# Designing a minibinder for an arginine-rich surface of IstB

Arginine offers a binder two kinds of chemistry: a charged tip that pairs with carboxylates or backbone oxygens, and a long stem to pack against. A surface crowded with arginines therefore poses a problem of placement, since their flexible side chains can meet a partner in many ways. Such a site, on the bacterial IS21-like element helper ATPase IstB, was the target of a 65-residue minibinder.

Target sequence: MLNQQTTEKLYAMRLRGMAEAFTQQQEEPQSTQLSFEERFALLVDRQWNWRQNRALERRLREGRLQGPACVEDIDFRAARGLDKQVIRPLLQDSDWVRRHQHIFLIGPTGIGKTFLARAFGQKACRDGFTAYFATAAQLFRELELGRADGSYAKKLRALGQVDVLIVDDWAMAPMAEAERRAFLEICDERYLTRSTLLTSQLPVAKWHAQIGDPTVADSILDRLVHCAHRIELQGDSIRKLKGGRGGKKVE

Starting binder: MTAKERSNLIEAIVKLMKDPRKAKIAFRYFRRHGVDPDDYGGDDDTMHDALTDDQLIELHAILTR

A model of the two together, with the target as the first chain:
């Protein structure tokens, strides 16, 4: 009687994890071997974990990161040219996100750039950060639809505020004028305050031409290259770069 | 329905919404009923605060057909 009333109040207070744990404790004889403080801590832990898992699910869905890519499934075989000593520290605790650093994943089509980018995004979400994954084409198409339906400013602000913005297939095609302006606004909002991950087939040296308009291209690249880890996939080695300094020369 | 039954139904809907296609249907349902999920702390809170028992039953039926 009283346990049913307590359980109903826990559900009414939206404490589902605690309610389920309380019911389970009533059904398990082994619970009587614990002190009240121990049983109460277990109830709180179950509710805490439920809430954390629900928040993670939301971050993954809103970031379009619900797919199968995860850090545990990254294949570090030497044949793919991945340097574990570069990649593992970046994936360990999402420190690059806290430091507002960027990551560039550069390499040919079909070598796993997208999988790795999504794994970085998923890890960031697991570490409590918001993330958003889109191809460059999808990103610009969504912004253009926002111009038509009046949501452009809201979408642009959301892209500027997300902790990790992941743009897949960056610089695949030359940018149109509206795209270049929108991306500069995004980069400006994110400069020194958020993290961006780009994947590209093209080395960084070729990005200026793909952006076009030298003044805008300089402005965009100044905001991206400043604190970026450059990771080249497939072939010889991966080099870590900060602020566009050092690293393997790309063709 | 009881608070537990309501919580179970919302939990079932959230699990269905892990499928992106079903999530899209659910967000369309919210918009059709004048519910903006951005006004709430998450899908759970949106459904708890903004939908009636009958609307939750209807949404679950739509997502499971």

All structures here, and every gain, loss or tie in binding, were computed rather than measured. Each mutant was compared with its parent, the best design up to that point.

## E11D and G42T

Binder E11, in helix 1, formed salt bridges with target R16 and R54, while the binder's loop residue G42 grazed target R58. With both mutations, the target was predicted to be held far more weakly. The mutant had no reliable pose, and this pair alone could not show which change was responsible.

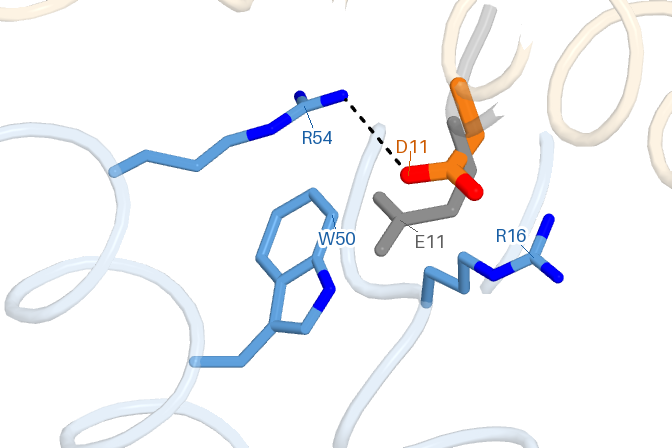
E11D near target R16, W50 and R54, with the old side chain gray, the new one orange and target residues blue. In every panel, a dashed line is a polar contact in that particular model; the discussion ignores those that don't recur across predictions.

## A3L and D44E

Binder A3, in helix 1, packed on target Y11 and A12 and made a backbone hydrogen bond to E8. Binder D44, in helix 3, paired with target R54. In the model, these mutations left the binder much worse at binding. No dependable pose emerged; either longer side chain might have disturbed a close fit.

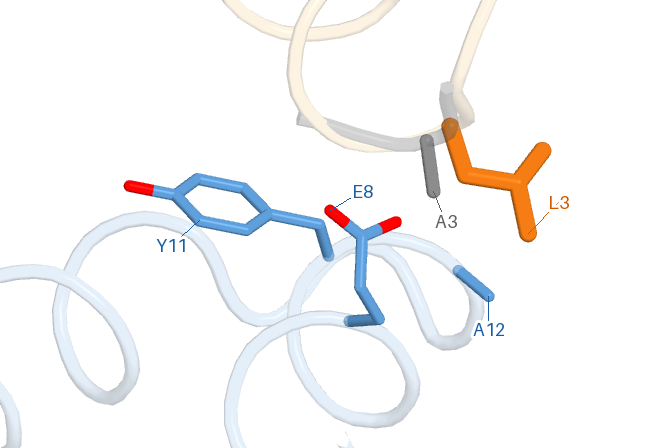
A3L overlaid on the parent's pose, near target E8, Y11 and A12.

## E11D and H48N

This mutant shortened the binder's acid between target R16 and R54 and replaced binder H48, which rested on target R14 from helix 3. Predicted binding fell steeply, and the binder could not be placed with confidence. E11D, shared with the first mutant, became a suspect.

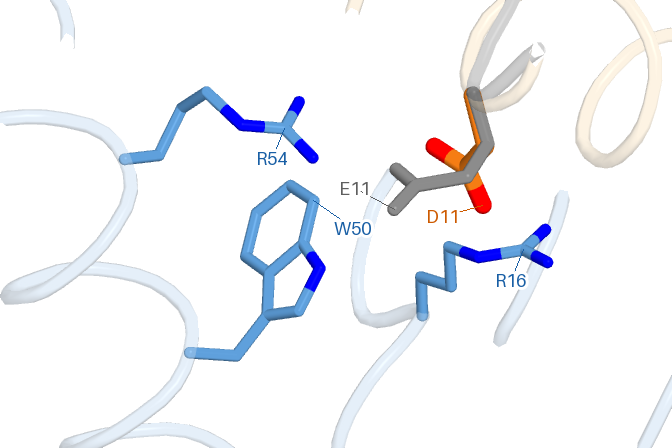
E11D overlaid on the parent's pose, beside target R16, W50 and R54.

## H48N

Here only the binder histidine against target R14 changed. The mutant was expected to bind about as tightly as the parent, which was retained. N48 made no steady contact, and binder D44 left target R54 to replace D43 as the partner of R61. The histidine's packing seemed dispensable.

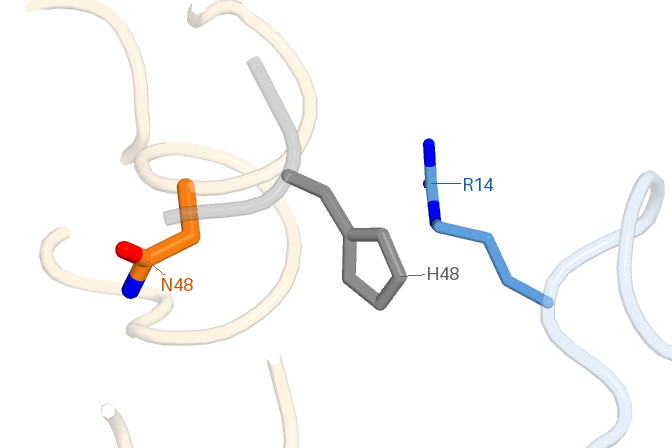
H48N beside target R14.

## F27H and G41E

Binder F27, in helix 2, lightly touched target R61, and the backbone of loop residue G41 hydrogen-bonded to target R58. Introducing the pair decreased predicted affinity. Without a trustworthy pose, the cost of the more polar ring could not be separated from that of the added acid.

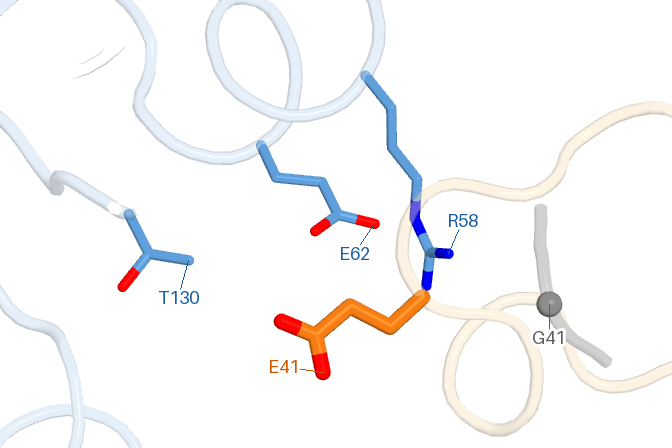
G41E overlaid on the parent's pose, near target R58, E62 and T130.

## E11D

The binder glutamate bridging target R16 and R54 was now changed alone. The target was predicted to be bound far worse than by the parent, with no convincing pose. Aspartate keeps the charge but is one methylene shorter, so in this parent it may have lacked the reach. That loss could by itself account for both earlier E11D results.

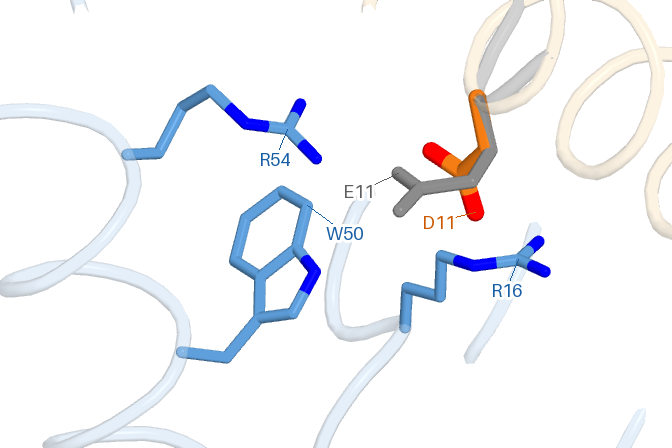
E11D alone, overlaid on the parent's pose near target R16, W50 and R54.

## K18F and D45N

Binder K18, in helix 1, formed a salt bridge with target E57 and a backbone hydrogen bond to Q66; binder D45, in helix 3, paired with target R14. With these mutations, the modelled hold on the target was far weaker, and the pose was uncertain. Both removed a charge that had an opposite partner, a plausible cause.

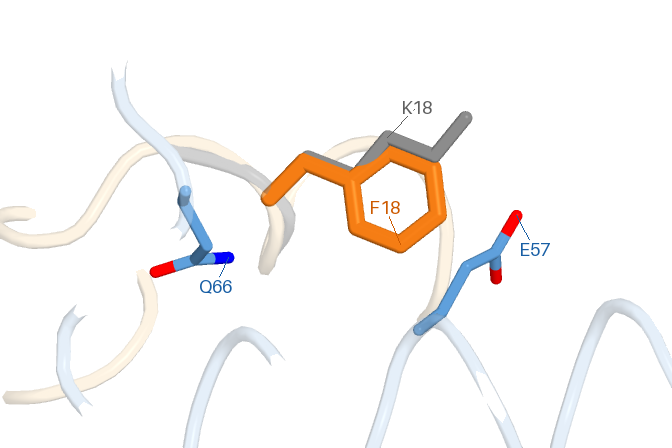
K18F overlaid on the parent's pose, near target E57 and Q66.

## S7Y and G42L

Binder S7, in helix 1, packed on target Y11 and hydrogen-bonded to R16, while binder G42 skimmed target R58. The pair appeared in the model to leave a much poorer binder. No firm pose was found. Two small residues had become bulky, so crowding at either was possible.

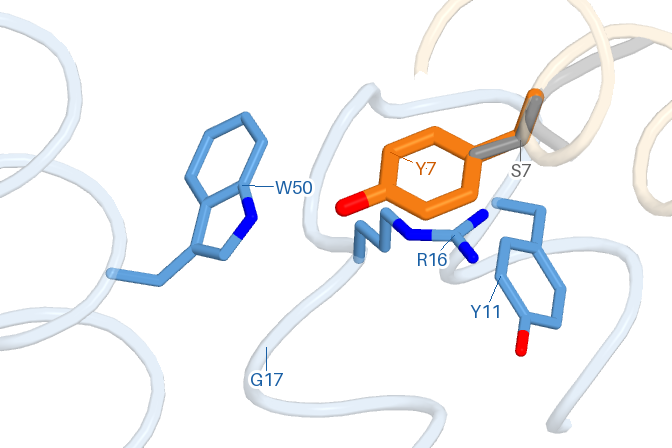
S7Y overlaid on the parent's pose, among target Y11, R16, G17 and W50.

## G42T and H48N

This mutant replaced the binder glycine near target R58 and the histidine on target R14. Predicted binding rose sharply, and the mutant became the parent.

T42 only brushed target A55 and R58, and N48 had no steady partner. Elsewhere, binder P20 packed on target R61, M17 made a backbone hydrogen bond to it, and F27 met target E62, while the D43–R61 and D44–R54 binder–target salt bridges disappeared. Since H48N alone had been neutral, T42 probably supplied the gain, at least alongside N48. Its light contacts explained little, but a β-branched residue may have restrained the loop.

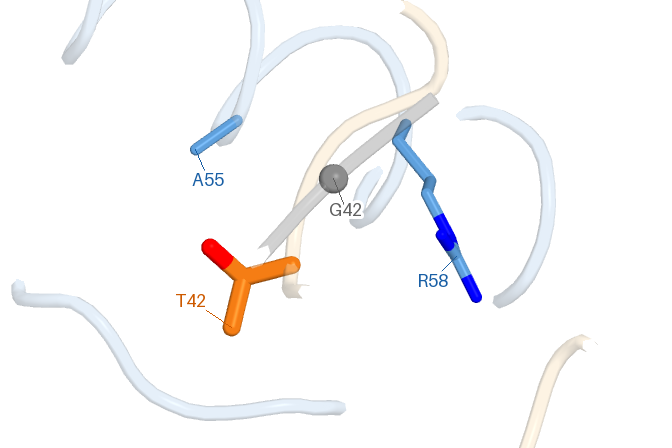
G42T near target A55 and R58, with the old binder overlaid on the new pose.

## F27Y and D45S

In the new parent, binder F27 packed on target E62, and binder D45 lay against target W50 and R54, forming a salt bridge with the arginine. The mutant was expected to bind far less tightly and had no reliable pose. Losing the acid was a plausible cause, although the added tyrosine hydroxyl could also have contributed.

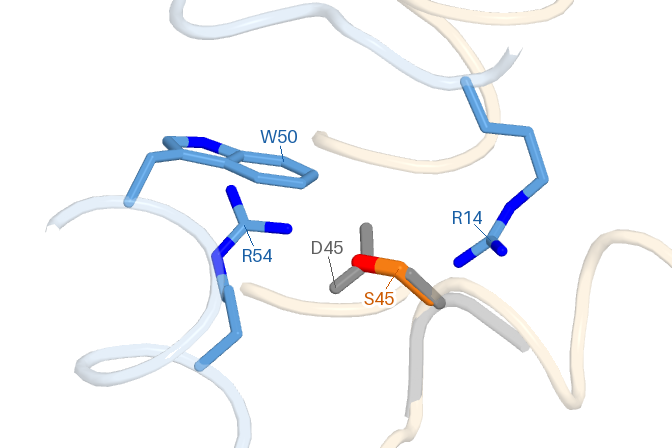
D45S overlaid on the parent's pose, near target R14, W50 and R54.

## Y40L

Binder Y40, in the loop, had only a glancing contact with target R58. Introducing leucine lowered predicted affinity. L40 found no steady partner, and binder D43 lost its backbone hydrogen bond to target R58. The aromatic side chain may have helped position the neighboring backbone.

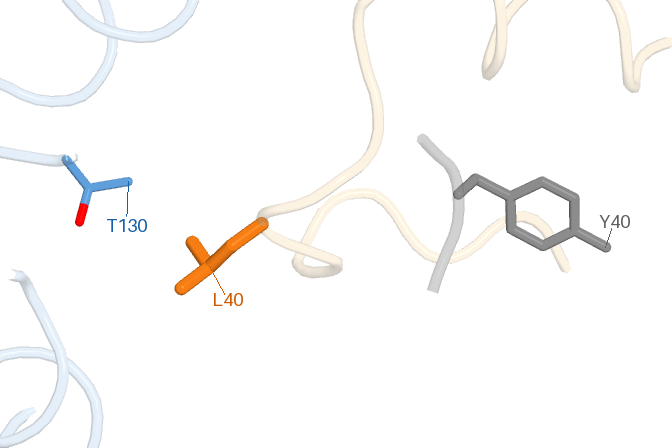
Y40L near target T130, with the old binder overlaid on the new pose.

## E11D and D49I

Binder E11 still bridged target R16 and R54, and binder D49, in helix 3, packed and paired with target R14. After these mutations, the target was predicted to be bound far better, and both were carried forward.

D11 kept the salt bridges, whereas I49 scarcely reached R14. Binder T42 now packed on target R54 and A55, and Y40 made a backbone hydrogen bond to R58, while M17 and P20 lost their contacts with target R61. Aspartate could evidently reach in this setting, perhaps because the binder sat differently. Neither mutation was tested alone in this parent, so neither could take the credit.

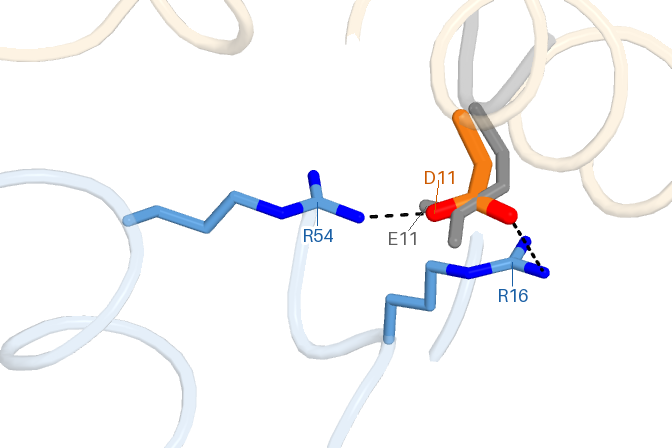
E11D with target R16 and R54.

## G41E

Binder G41 now lay in slight contact with target A55 and R58. With glutamate there, the target was predicted to be held more tightly, and this mutant became the parent. E41 formed a salt bridge with target R51, the likely source of the gain. The earlier loss involving G41E may therefore have reflected F27H or the different parent.

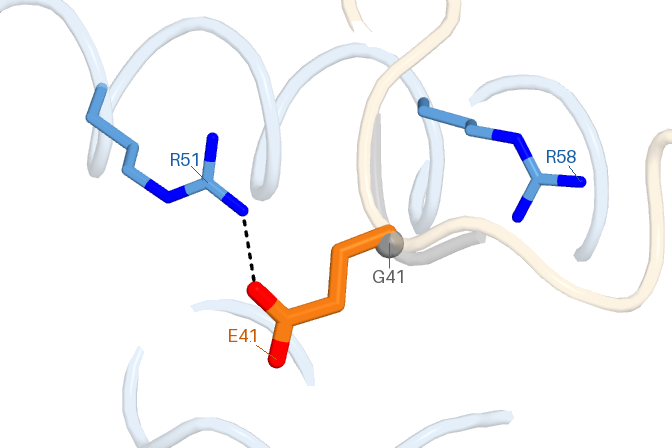
G41E with target R51 and R58.

## E41K and D43N

Binder E41 paired with target R51, and binder D43, in helix 3, paired with target R58 and R61. In the model, these mutations left the binder far worse at binding, without a dependable pose. Reversing one charge and neutralizing another probably replaced attraction to the arginines with some repulsion.

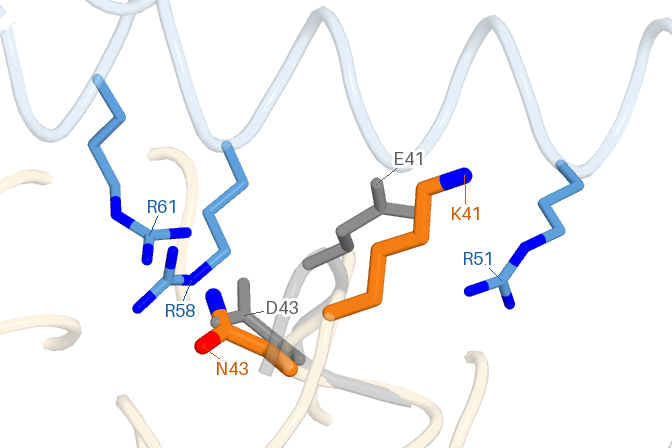
E41K and D43N overlaid on the parent's pose, near target R51, R58 and R61.

## N48F

By this stage, binder N48 packed on target R14 and made a backbone hydrogen bond to it. Phenylalanine sent predicted binding sharply downward, and the pose became uncertain. Both histidine and asparagine had been accommodated here, suggesting that a larger, nonpolar ring fitted poorly.

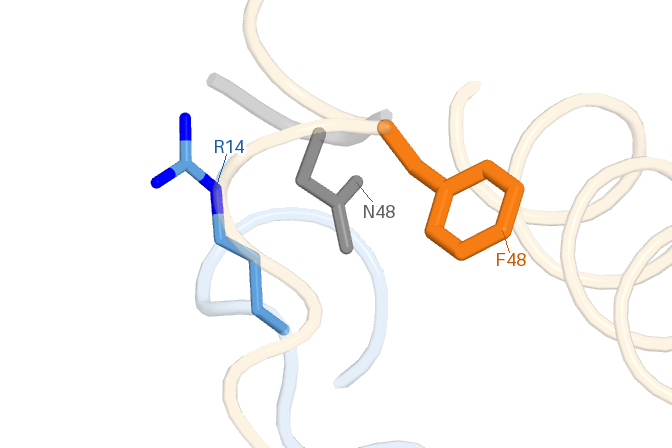
N48F overlaid on the parent's pose, beside target R14.

## N8V and T42N

Binder N8, in helix 1, hydrogen-bonded to target R16, and binder T42 packed on target R54 and A55. The mutant was expected to bind much less tightly, and no confident placement emerged. Valine lacks a hydrogen-bonding side chain and asparagine lacks threonine's methyl group; either loss might have mattered.

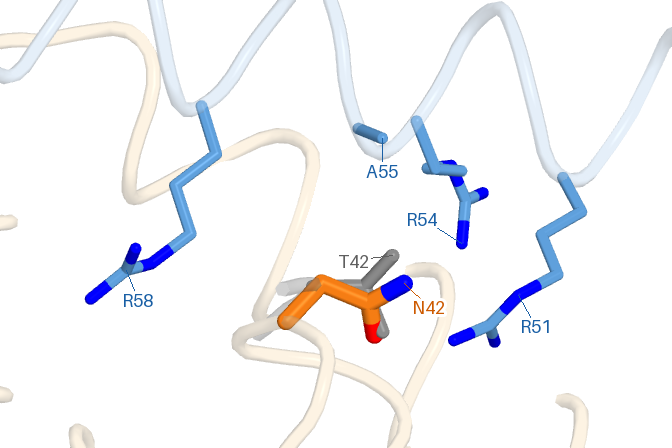
T42N overlaid on the parent's pose, near target R51, R54, A55 and R58.

## What the target wants from a binder

The best design carried E11D, G41E, G42T, H48N and D49I. It had a confidently modelled interface and was predicted to bind far better than the starting binder.

Final binder: MTAKERSNLIDAIVKLMKDPRKAKIAFRYFRRHGVDPDDYETDDDTMNIALTDDQLIELHAILTR

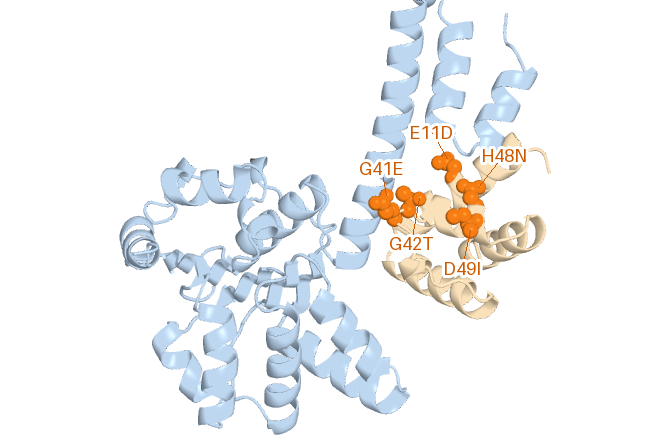
The final complex, with the target pale blue, the binder pale orange and the changed side chains as orange spheres.

The predictions favored binder acids placed among the target's arginines: position 11 against R16 and R54, E41 and D45 against R51, D43 against R58 and R61, and D44 against R54. The suitable length at position 11 depended on context, with aspartate succeeding only alongside T42, N48 and I49. Charge was not needed everywhere, since the acid at 49 could be given up.

Around these salt bridges, the models favored threonine at binder position 42 to pack on target R54 and A55, tyrosine over leucine at 40, and a modest polar residue at 48 beside target R14. Small A3 and S7 fitted against target Y11, with S7 and N8 hydrogen-bonding to target R16, and binder F27 packed on target E62.

The predictions argued against phenylalanine at binder position 48. More tentatively, because the mutations came in pairs, they disfavored bulk at 3 and 7, loss of the polar group at 8, and removing or reversing the charges at 41, 43 and 45.